An aspartate sits beside the terminal arginine of our target, a TonB-like protein from Gallaecimonas pentaromativorans, in a loop that follows its last strand. Its carboxylate can accept several hydrogen bonds, while the phenylalanines in that strand offer a very different, nonpolar chemistry.

The target, which may be one domain of the protein: MKRILLPALLALAGCSEQPEPQACQGLAACAAQMQQRVVSHADWVCHPELAQYLVVVTVRLDRQGQALGLGVSHSSGNSMVDNQSLEAVQQSLPLYEVSSLSDADFAEASEINFTFAGLDR

The starting binder, a 122-residue nanobody: QVQLQESGGGLVQPGGSLRLSCSASGSGLDNSHFGWYRQALGKQRELVANIGPDGYINYIDSVKGRFTISRDNAKNMVYLQMNSLKPEDTAVYFCNALDIKGRFSIGAEIYWGQGTQVTVSS

Predicted structure:
Amino acid sequence: MKRILLPALLALAGCSEQPEPQACQGLAACAAQMQQRVVSHADWVCHPELAQYLVVVTVRLDRQGQALGLGVSHSSGNSMVDNQSLEAVQQSLPLYEVSSLSDADFAEASEINFTFAGLDR
Amino acid sequence: QVQLQESGGGLVQPGGSLRLSCSASGSGLDNSHFGWYRQALGKQRELVANIGPDGYINYIDSVKGRFTISRDNAKNMVYLQMNSLKPEDTAVYFCNALDIKGRFSIGAEIYWGQGTQVTVSS
């Protein structure tokens, strides 16, 4: 029950708490967990004066969740925002959640687009 | 699935104007973020402007006040009005679409057009 409430607080996740690591099952659950961990490192997402920005960071992963490639694939136009988003992904490595996925699910998750958007975006 | 096709590029003298168009087709376009990027010879592709489904717009500093991005959802068109063009605006211009559902996406959801050349020379 409490862990479900923590995902329900995900709308605030980039503003406060990092979720504790835990096993996940299936692509959807693992993707949600990775997103929550990654966004929690991006402080700018919680600042109302930056709510207009959107960044996509793309990461290619090996089976252990280490980055084979990492970059900003959709720029906000603000280098501080872009760099903080890139660093948020870097701080979340390894993305160990992918190691629990089936081969088919890992093929889909081997390249992930992490979207960083302001709270009302 | 989103498909994008740019048009409106060409040769123009400094101080001139061009209007680029991007025709979008596919599903989910009303929720898509669109953008214009450019790539000058020998340089990396850089953002020019973004426009979101809720009307938010960003420009890079070098084009603010000269370029205007807009979208017409009824026609699935995205536009870039470029005024007061300078030689440094010379590049291939690409339209892109980003299909975002909330703050999370996984997999490849970024679509690009083929590009249209803009050349500003005296």

All structures and outcomes here are computed, so read every effect on binding as a prediction. Numbering runs sequentially along each chain, with no antibody scheme. Edits are always to the binder, and each step builds on the running best. Initially that is the starting design, which the modelling cannot place confidently on the target.

Step 1. The p.Ile106Leu variant is predicted to bind the target worse. This CDR3 edit moves a branch in the side chain while keeping its size and hydrophobicity. Neither version docks reliably, so we have no contacts to explain the difference.

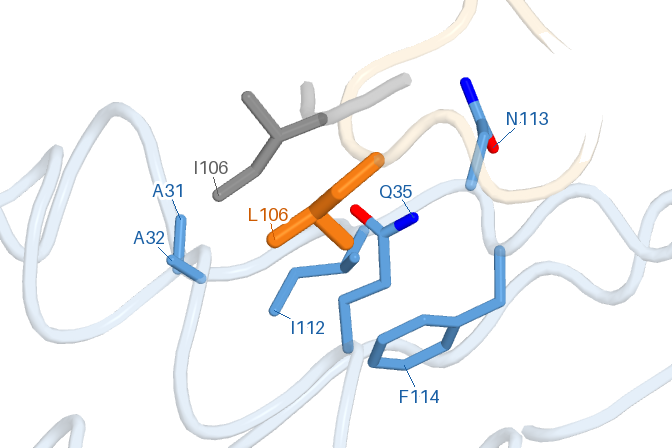
Binder edit p.Ile106Leu near target Gln35, Ile112 and Phe114, with the old side chain gray, the new one orange and target residues blue. In every panel, a dashed line is a polar contact in that particular model; the description keeps to bonds found in a majority of the models.

Step 2. The computed binding call for p.Gly107Tyr is a loss. A large aromatic ring replaces a flexible CDR3 glycine, and the binder's placement remains uncertain.

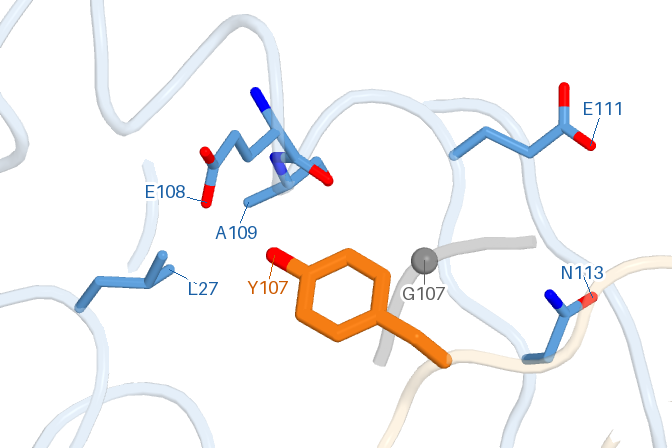
Binder edit p.Gly107Tyr with target Leu27, Glu111 and Asn113.

Step 3. Carrying p.Asp54Arg/p.Ser105Met, the modelled complex appears less stable than the running best. One edit reverses a charge in CDR2, and the other puts a long nonpolar chain in CDR3. No dependable interface forms, and their effects cannot be separated.

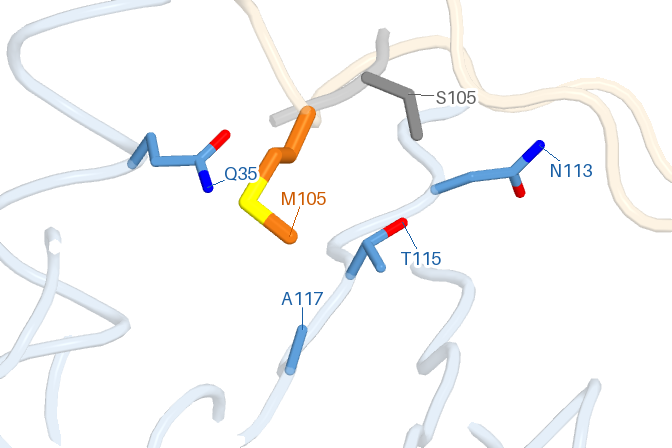
Binder edit p.Ser105Met with target Gln35, Asn113, Thr115 and Ala117.

Step 4. The p.Phe104Tyr/p.Ser105Ala/p.Gly107Leu variant is expected to bind worse. Within CDR3, a hydroxyl is added at 104 and removed at 105, and 107 gains bulk. The binder still has no settled position.

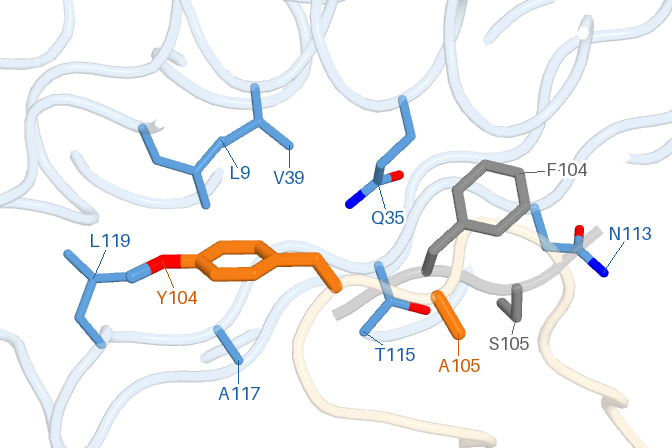
Binder edits p.Phe104Tyr and p.Ser105Ala with target Gln35, Val39 and Thr115.

Step 5. For p.Tyr56Ala, the prediction is a loss of binding. CDR2 gives up an aromatic ring, a common source of packing surface in antibodies, but we cannot tell whether that is the cause.

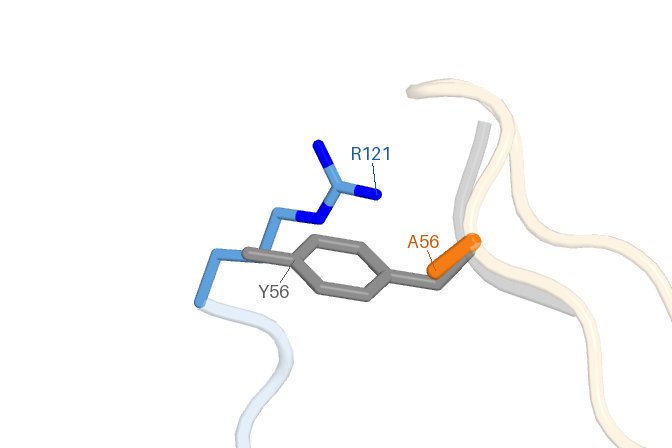
Binder edit p.Tyr56Ala with target Arg121.

Step 6. With p.Leu98Gly, the computed complex looks less stable than the running best. Glycine removes a hydrophobic side chain near the base of CDR3 and may loosen the loop. Again there are no trustworthy contacts to compare.

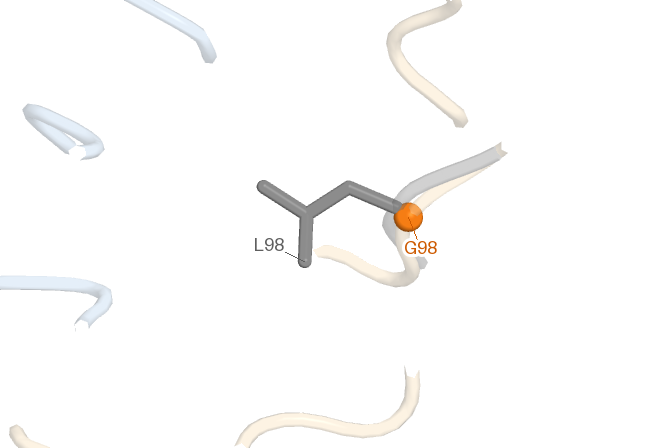
Binder edit p.Leu98Gly, with no target residue close enough to draw.

Step 7. The p.Asp54Arg/p.Arg103Ala variant binds worse in the prediction. In effect, an arginine moves from CDR3 to CDR2 and a negative charge disappears. This leaves the docking unresolved.

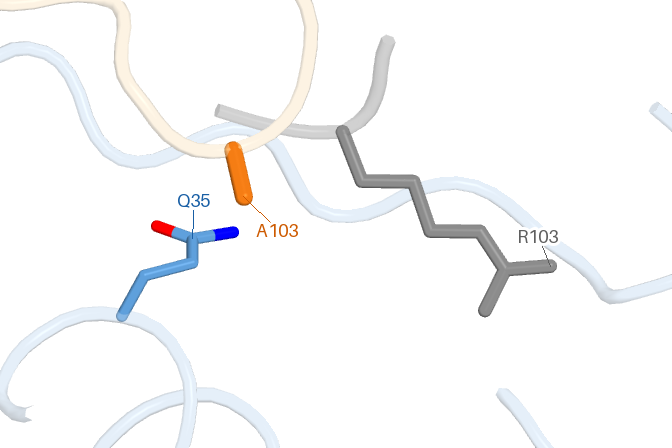
Binder edit p.Arg103Ala with target Gln35.

Step 8. The modelled call for p.Ser105Asp/p.Gly107Glu is a loss. Two carboxylates enter CDR3. They could repel acidic target residues, but without a reliable complex that is conjecture.

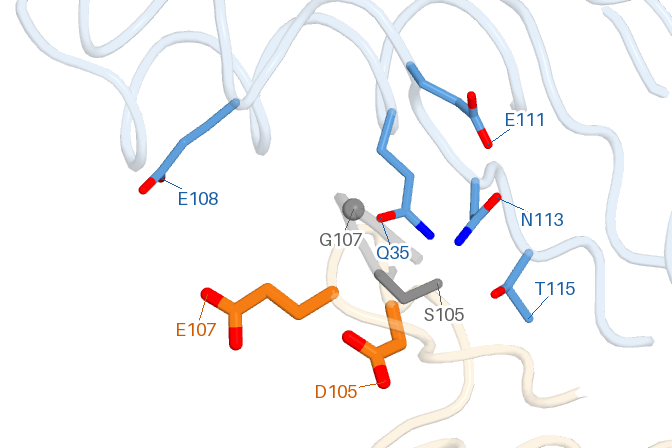
Binder edits p.Ser105Asp and p.Gly107Glu with target Glu108, Glu111, Asn113 and Thr115.

Step 9. Carrying p.Asn50Thr/p.Phe104Ile/p.Ile110Leu, the predicted complex appears less stable than the running best. CDR2 trades an amide for a hydroxyl, while CDR3 exchanges two hydrophobic residues for others. No convincing arrangement emerges.

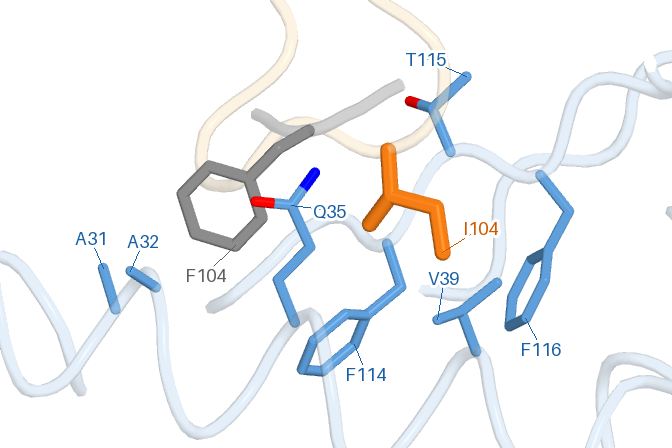
Binder edit p.Phe104Ile with target Gln35, Val39, Phe114 and Phe116.

Step 10. The p.Tyr56Asp variant is predicted to bind worse. Aspartate, like alanine, is a poorer choice than this CDR2 tyrosine. The ring may matter, though no contacts are available to show why.

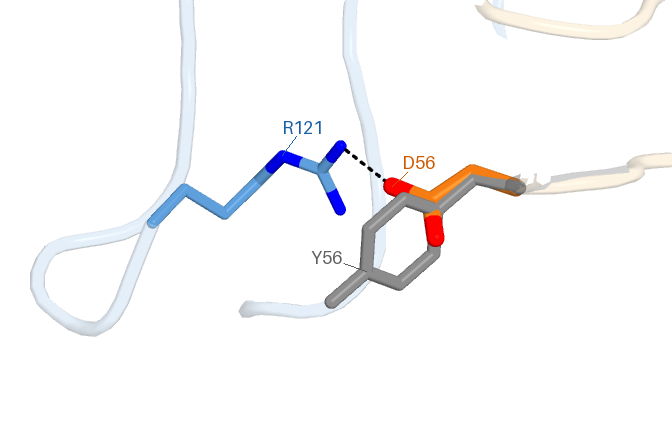
Binder edit p.Tyr56Asp with target Arg121.

Step 11. The computed call for p.Phe104Gln/p.Ile110Leu is a loss. CDR3 now has a polar amide at 104 and an isomer of the original residue at 110, and the binder again fails to settle. The starting design remains the running best.

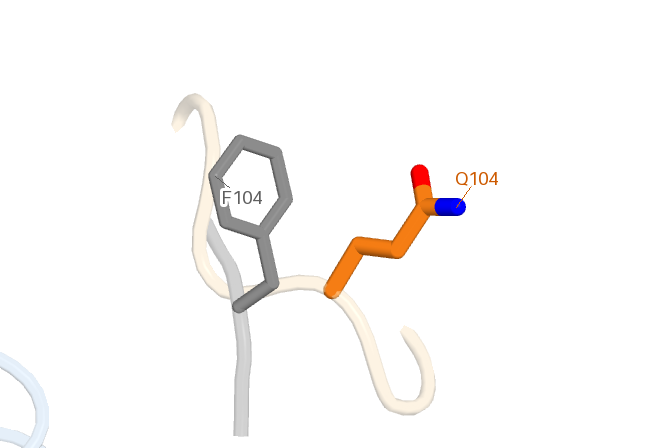
Binder edit p.Phe104Gln, with no target residue close enough to draw.

Step 12. Carrying p.Asp54Arg/p.Phe104Val/p.Gly107Asn, the modelled complex appears far more stable than the running best. Where none of these positions had dependable contacts, we can now read an interface. In CDR3, Val104 packs between target helix residue Val39 and strand residues Phe114 and Phe116, and its backbone hydrogen-bonds to target Gln35. Binder Asn107 bonds to the backbone of target Asn113 through both its own backbone and its side chain. In CDR2, Arg54 rests against target Asp120 and hydrogen-bonds to it through the backbone, so do not assume a salt bridge.

Compact valine plausibly suits this nonpolar patch, and asparagine's amide suits an exposed strand edge. No edit can take sole credit, and p.Asp54Arg has already appeared in two unfavorable combinations. All three are carried forward.

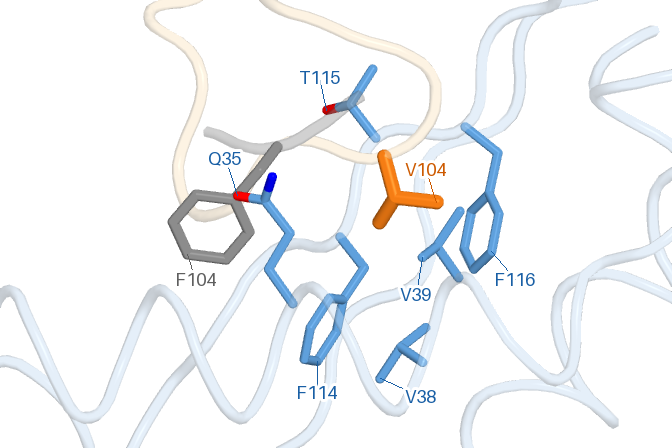
Binder edit p.Phe104Val with target Gln35, Val38, Val39, Phe114 and Phe116.

Step 13. The p.Ile100Met/p.Gly102Met variant is expected to bind far worse. In the running best, CDR3 Ile100 lies against target Leu54, Thr115 and Ala117, while Gly102 has no consistent partner. With two methionines, the placement becomes unreliable. Lost isoleucine packing or crowding at 102 could each be responsible, and we keep neither edit.

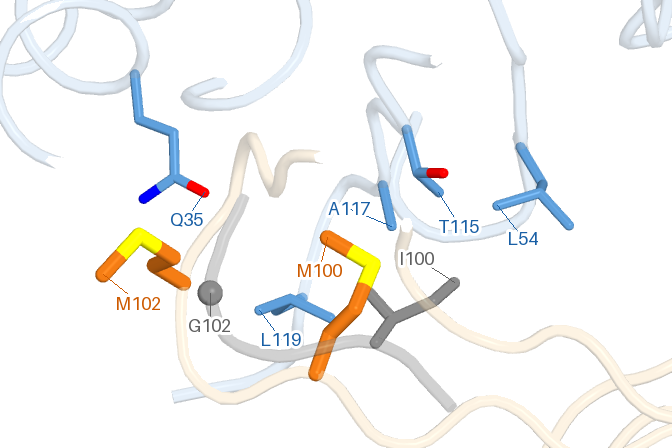
Binder edits p.Ile100Met and p.Gly102Met with target Gln35, Leu54, Thr115 and Ala117.

Step 14. For p.Arg54Tyr/p.Asn58Ser, the predicted call is a large loss. Both CDR2 positions are engaged beforehand: Arg54 with target Asp120, and Asn58 with target Gln52 and Tyr53 and, by a hydrogen bond, the backbone of Ser76. The variant no longer docks with confidence. Serine may be too short to reach that backbone, or tyrosine may sit poorly beside the aspartate. The running best stands.

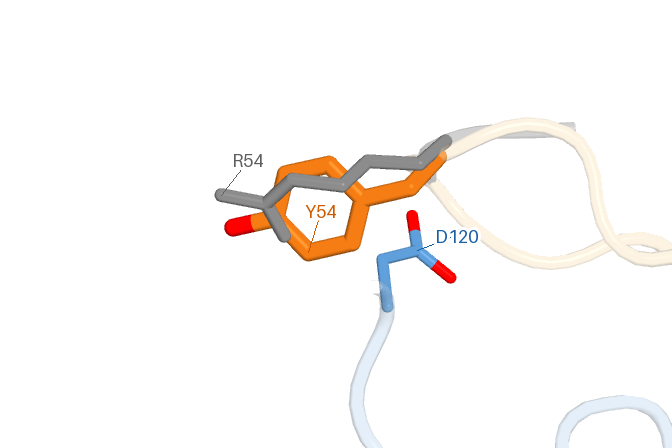
Binder edit p.Arg54Tyr with target Asp120.

Step 15. With p.His33Phe/p.Gly102Ala, the computed complex appears more stable than the running best. CDR1 His33 packs against target Leu54, whereas Phe33 only grazes target Ala51, Gln52, Tyr53 and Ala117. Binder Ala102 adds faint contact with target Gln35 and Ala117, while binder Ile100 loses its packing with target Thr115.

These contacts do not explain the gain well. Phenylalanine may be easier to bury than histidine, or alanine may steady CDR3 without the bulk of methionine. Both edits are carried forward.

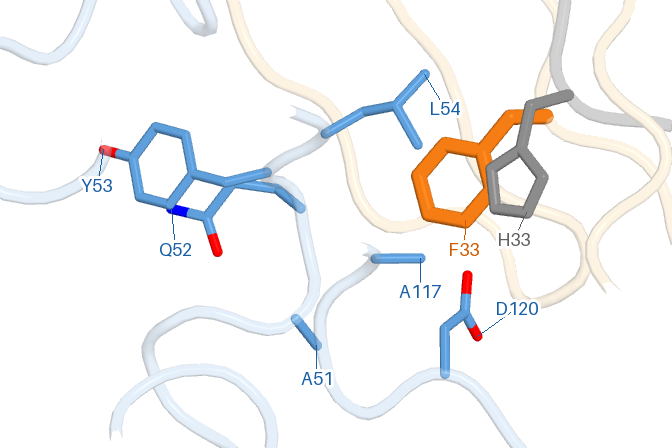
Binder edit p.His33Phe with target Ala51, Gln52, Tyr53, Leu54 and Ala117.

Step 16. The p.Arg103Ala variant is predicted to bind better. CDR3 Arg103 packs against target Val45 and Cys46 and shares a backbone hydrogen bond with target Ala117. Alanine keeps that bond and the Val45 contact, giving up Cys46. Elsewhere, binder Leu98 loses contact with target Leu54, but binder Phe33 now packs against target Arg121, and the backbones of binder Gly52 and Tyr56 gain hydrogen bonds to target Asp120.

Removing a long, positive side chain may let the target's tail, which carries its own arginine, settle against CDR1 and CDR2. Notice that this edit was part of a predicted loss in step 7, before any interface was established, so its value seems to depend on the surrounding sequence. It joins the running best.

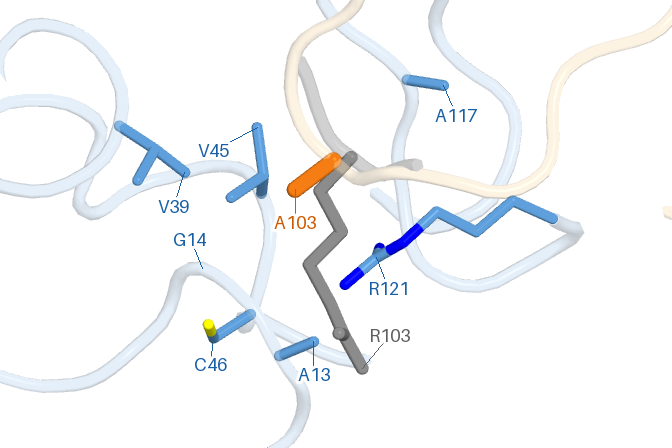
Binder edit p.Arg103Ala with target Val45, Cys46, Ala117 and Arg121.

Step 17. The computed binding call for p.Asn58His/p.Val104Ile is a large loss. Beforehand, binder Asn58 bridges target Gln52, Tyr53 and Ser76, while binder Val104 nestles against target Val38, Val39, Phe114 and Phe116. Afterward, no reliable complex remains. Isoleucine's extra carbon may overfill the patch, or histidine may miss the hydrogen bond that asparagine makes. We cannot separate the two, and neither is kept.

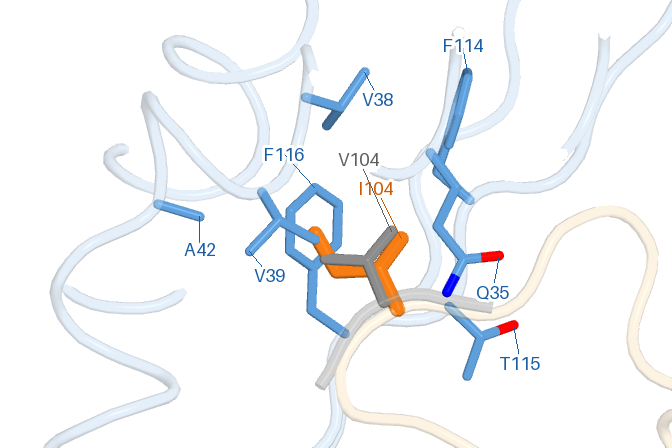
Binder edit p.Val104Ile with target Val38, Val39, Phe114 and Phe116.

The best design overall is therefore that of step 16, p.His33Phe/p.Asp54Arg/p.Gly102Ala/p.Arg103Ala/p.Phe104Val/p.Gly107Asn. It has a confidently modelled interface and is predicted to bind far better than the start.

Its sequence: QVQLQESGGGLVQPGGSLRLSCSASGSGLDNSFFGWYRQALGKQRELVANIGPRGYINYIDSVKGRFTISRDNAKNMVYLQMNSLKPEDTAVYFCNALDIKAAVSINAEIYWGQGTQVTVSS

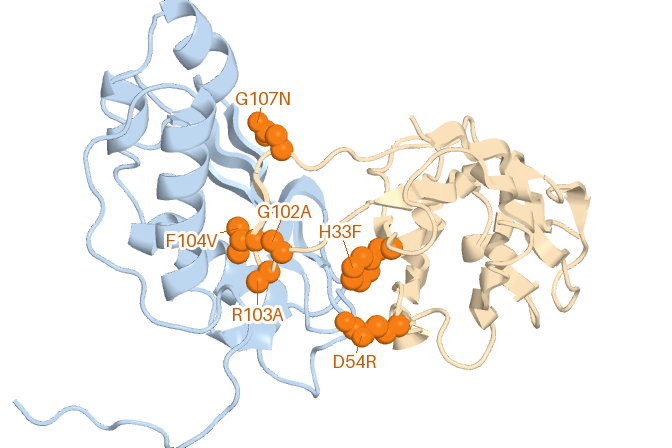
The whole final complex, with the target pale blue, the binder pale orange and the side chains that differ from the start as orange spheres.

What does this target want? The predictions favor a CDR3 that runs along its last strand, with the backbones of binder Ala103, Ser105 and Asn107 pairing with target Ala117, Thr115 and Asn113. Aliphatic side chains supply the packing: binder Val104 against target Val38, Val39, Phe114 and Phe116, binder Ile106 against target Ala31, Gln35, Ile112 and Phe114, and binder Ile100 against target Thr115 and Ala117. Small residues are favored at binder 102 and 103, with the clearest evidence for alanine at 103, and an amide at 107.

They also favor a cradle for target Asp120, made from the backbones of binder Gly52, Arg54 and Tyr56, with Pro53 and the aromatic rings of Phe33 and Tyr56 packed around it. Nearby, the amides of binder Asn50 and Asn58 reach the backbones of target Gln52 and Ser76, and framework Leu47 rests against that serine.

The predictions argue against restoring arginine at binder 103. In the starting background, they also disfavor removing the Tyr56 ring or the Leu98 side chain, and placing leucine at 106 or tyrosine at 107. Be wary of methionines at 100 and 102, tyrosine at 54, anything larger than valine at 104 and replacements for Asn58, remembering that each of these warnings comes from edits made in combination.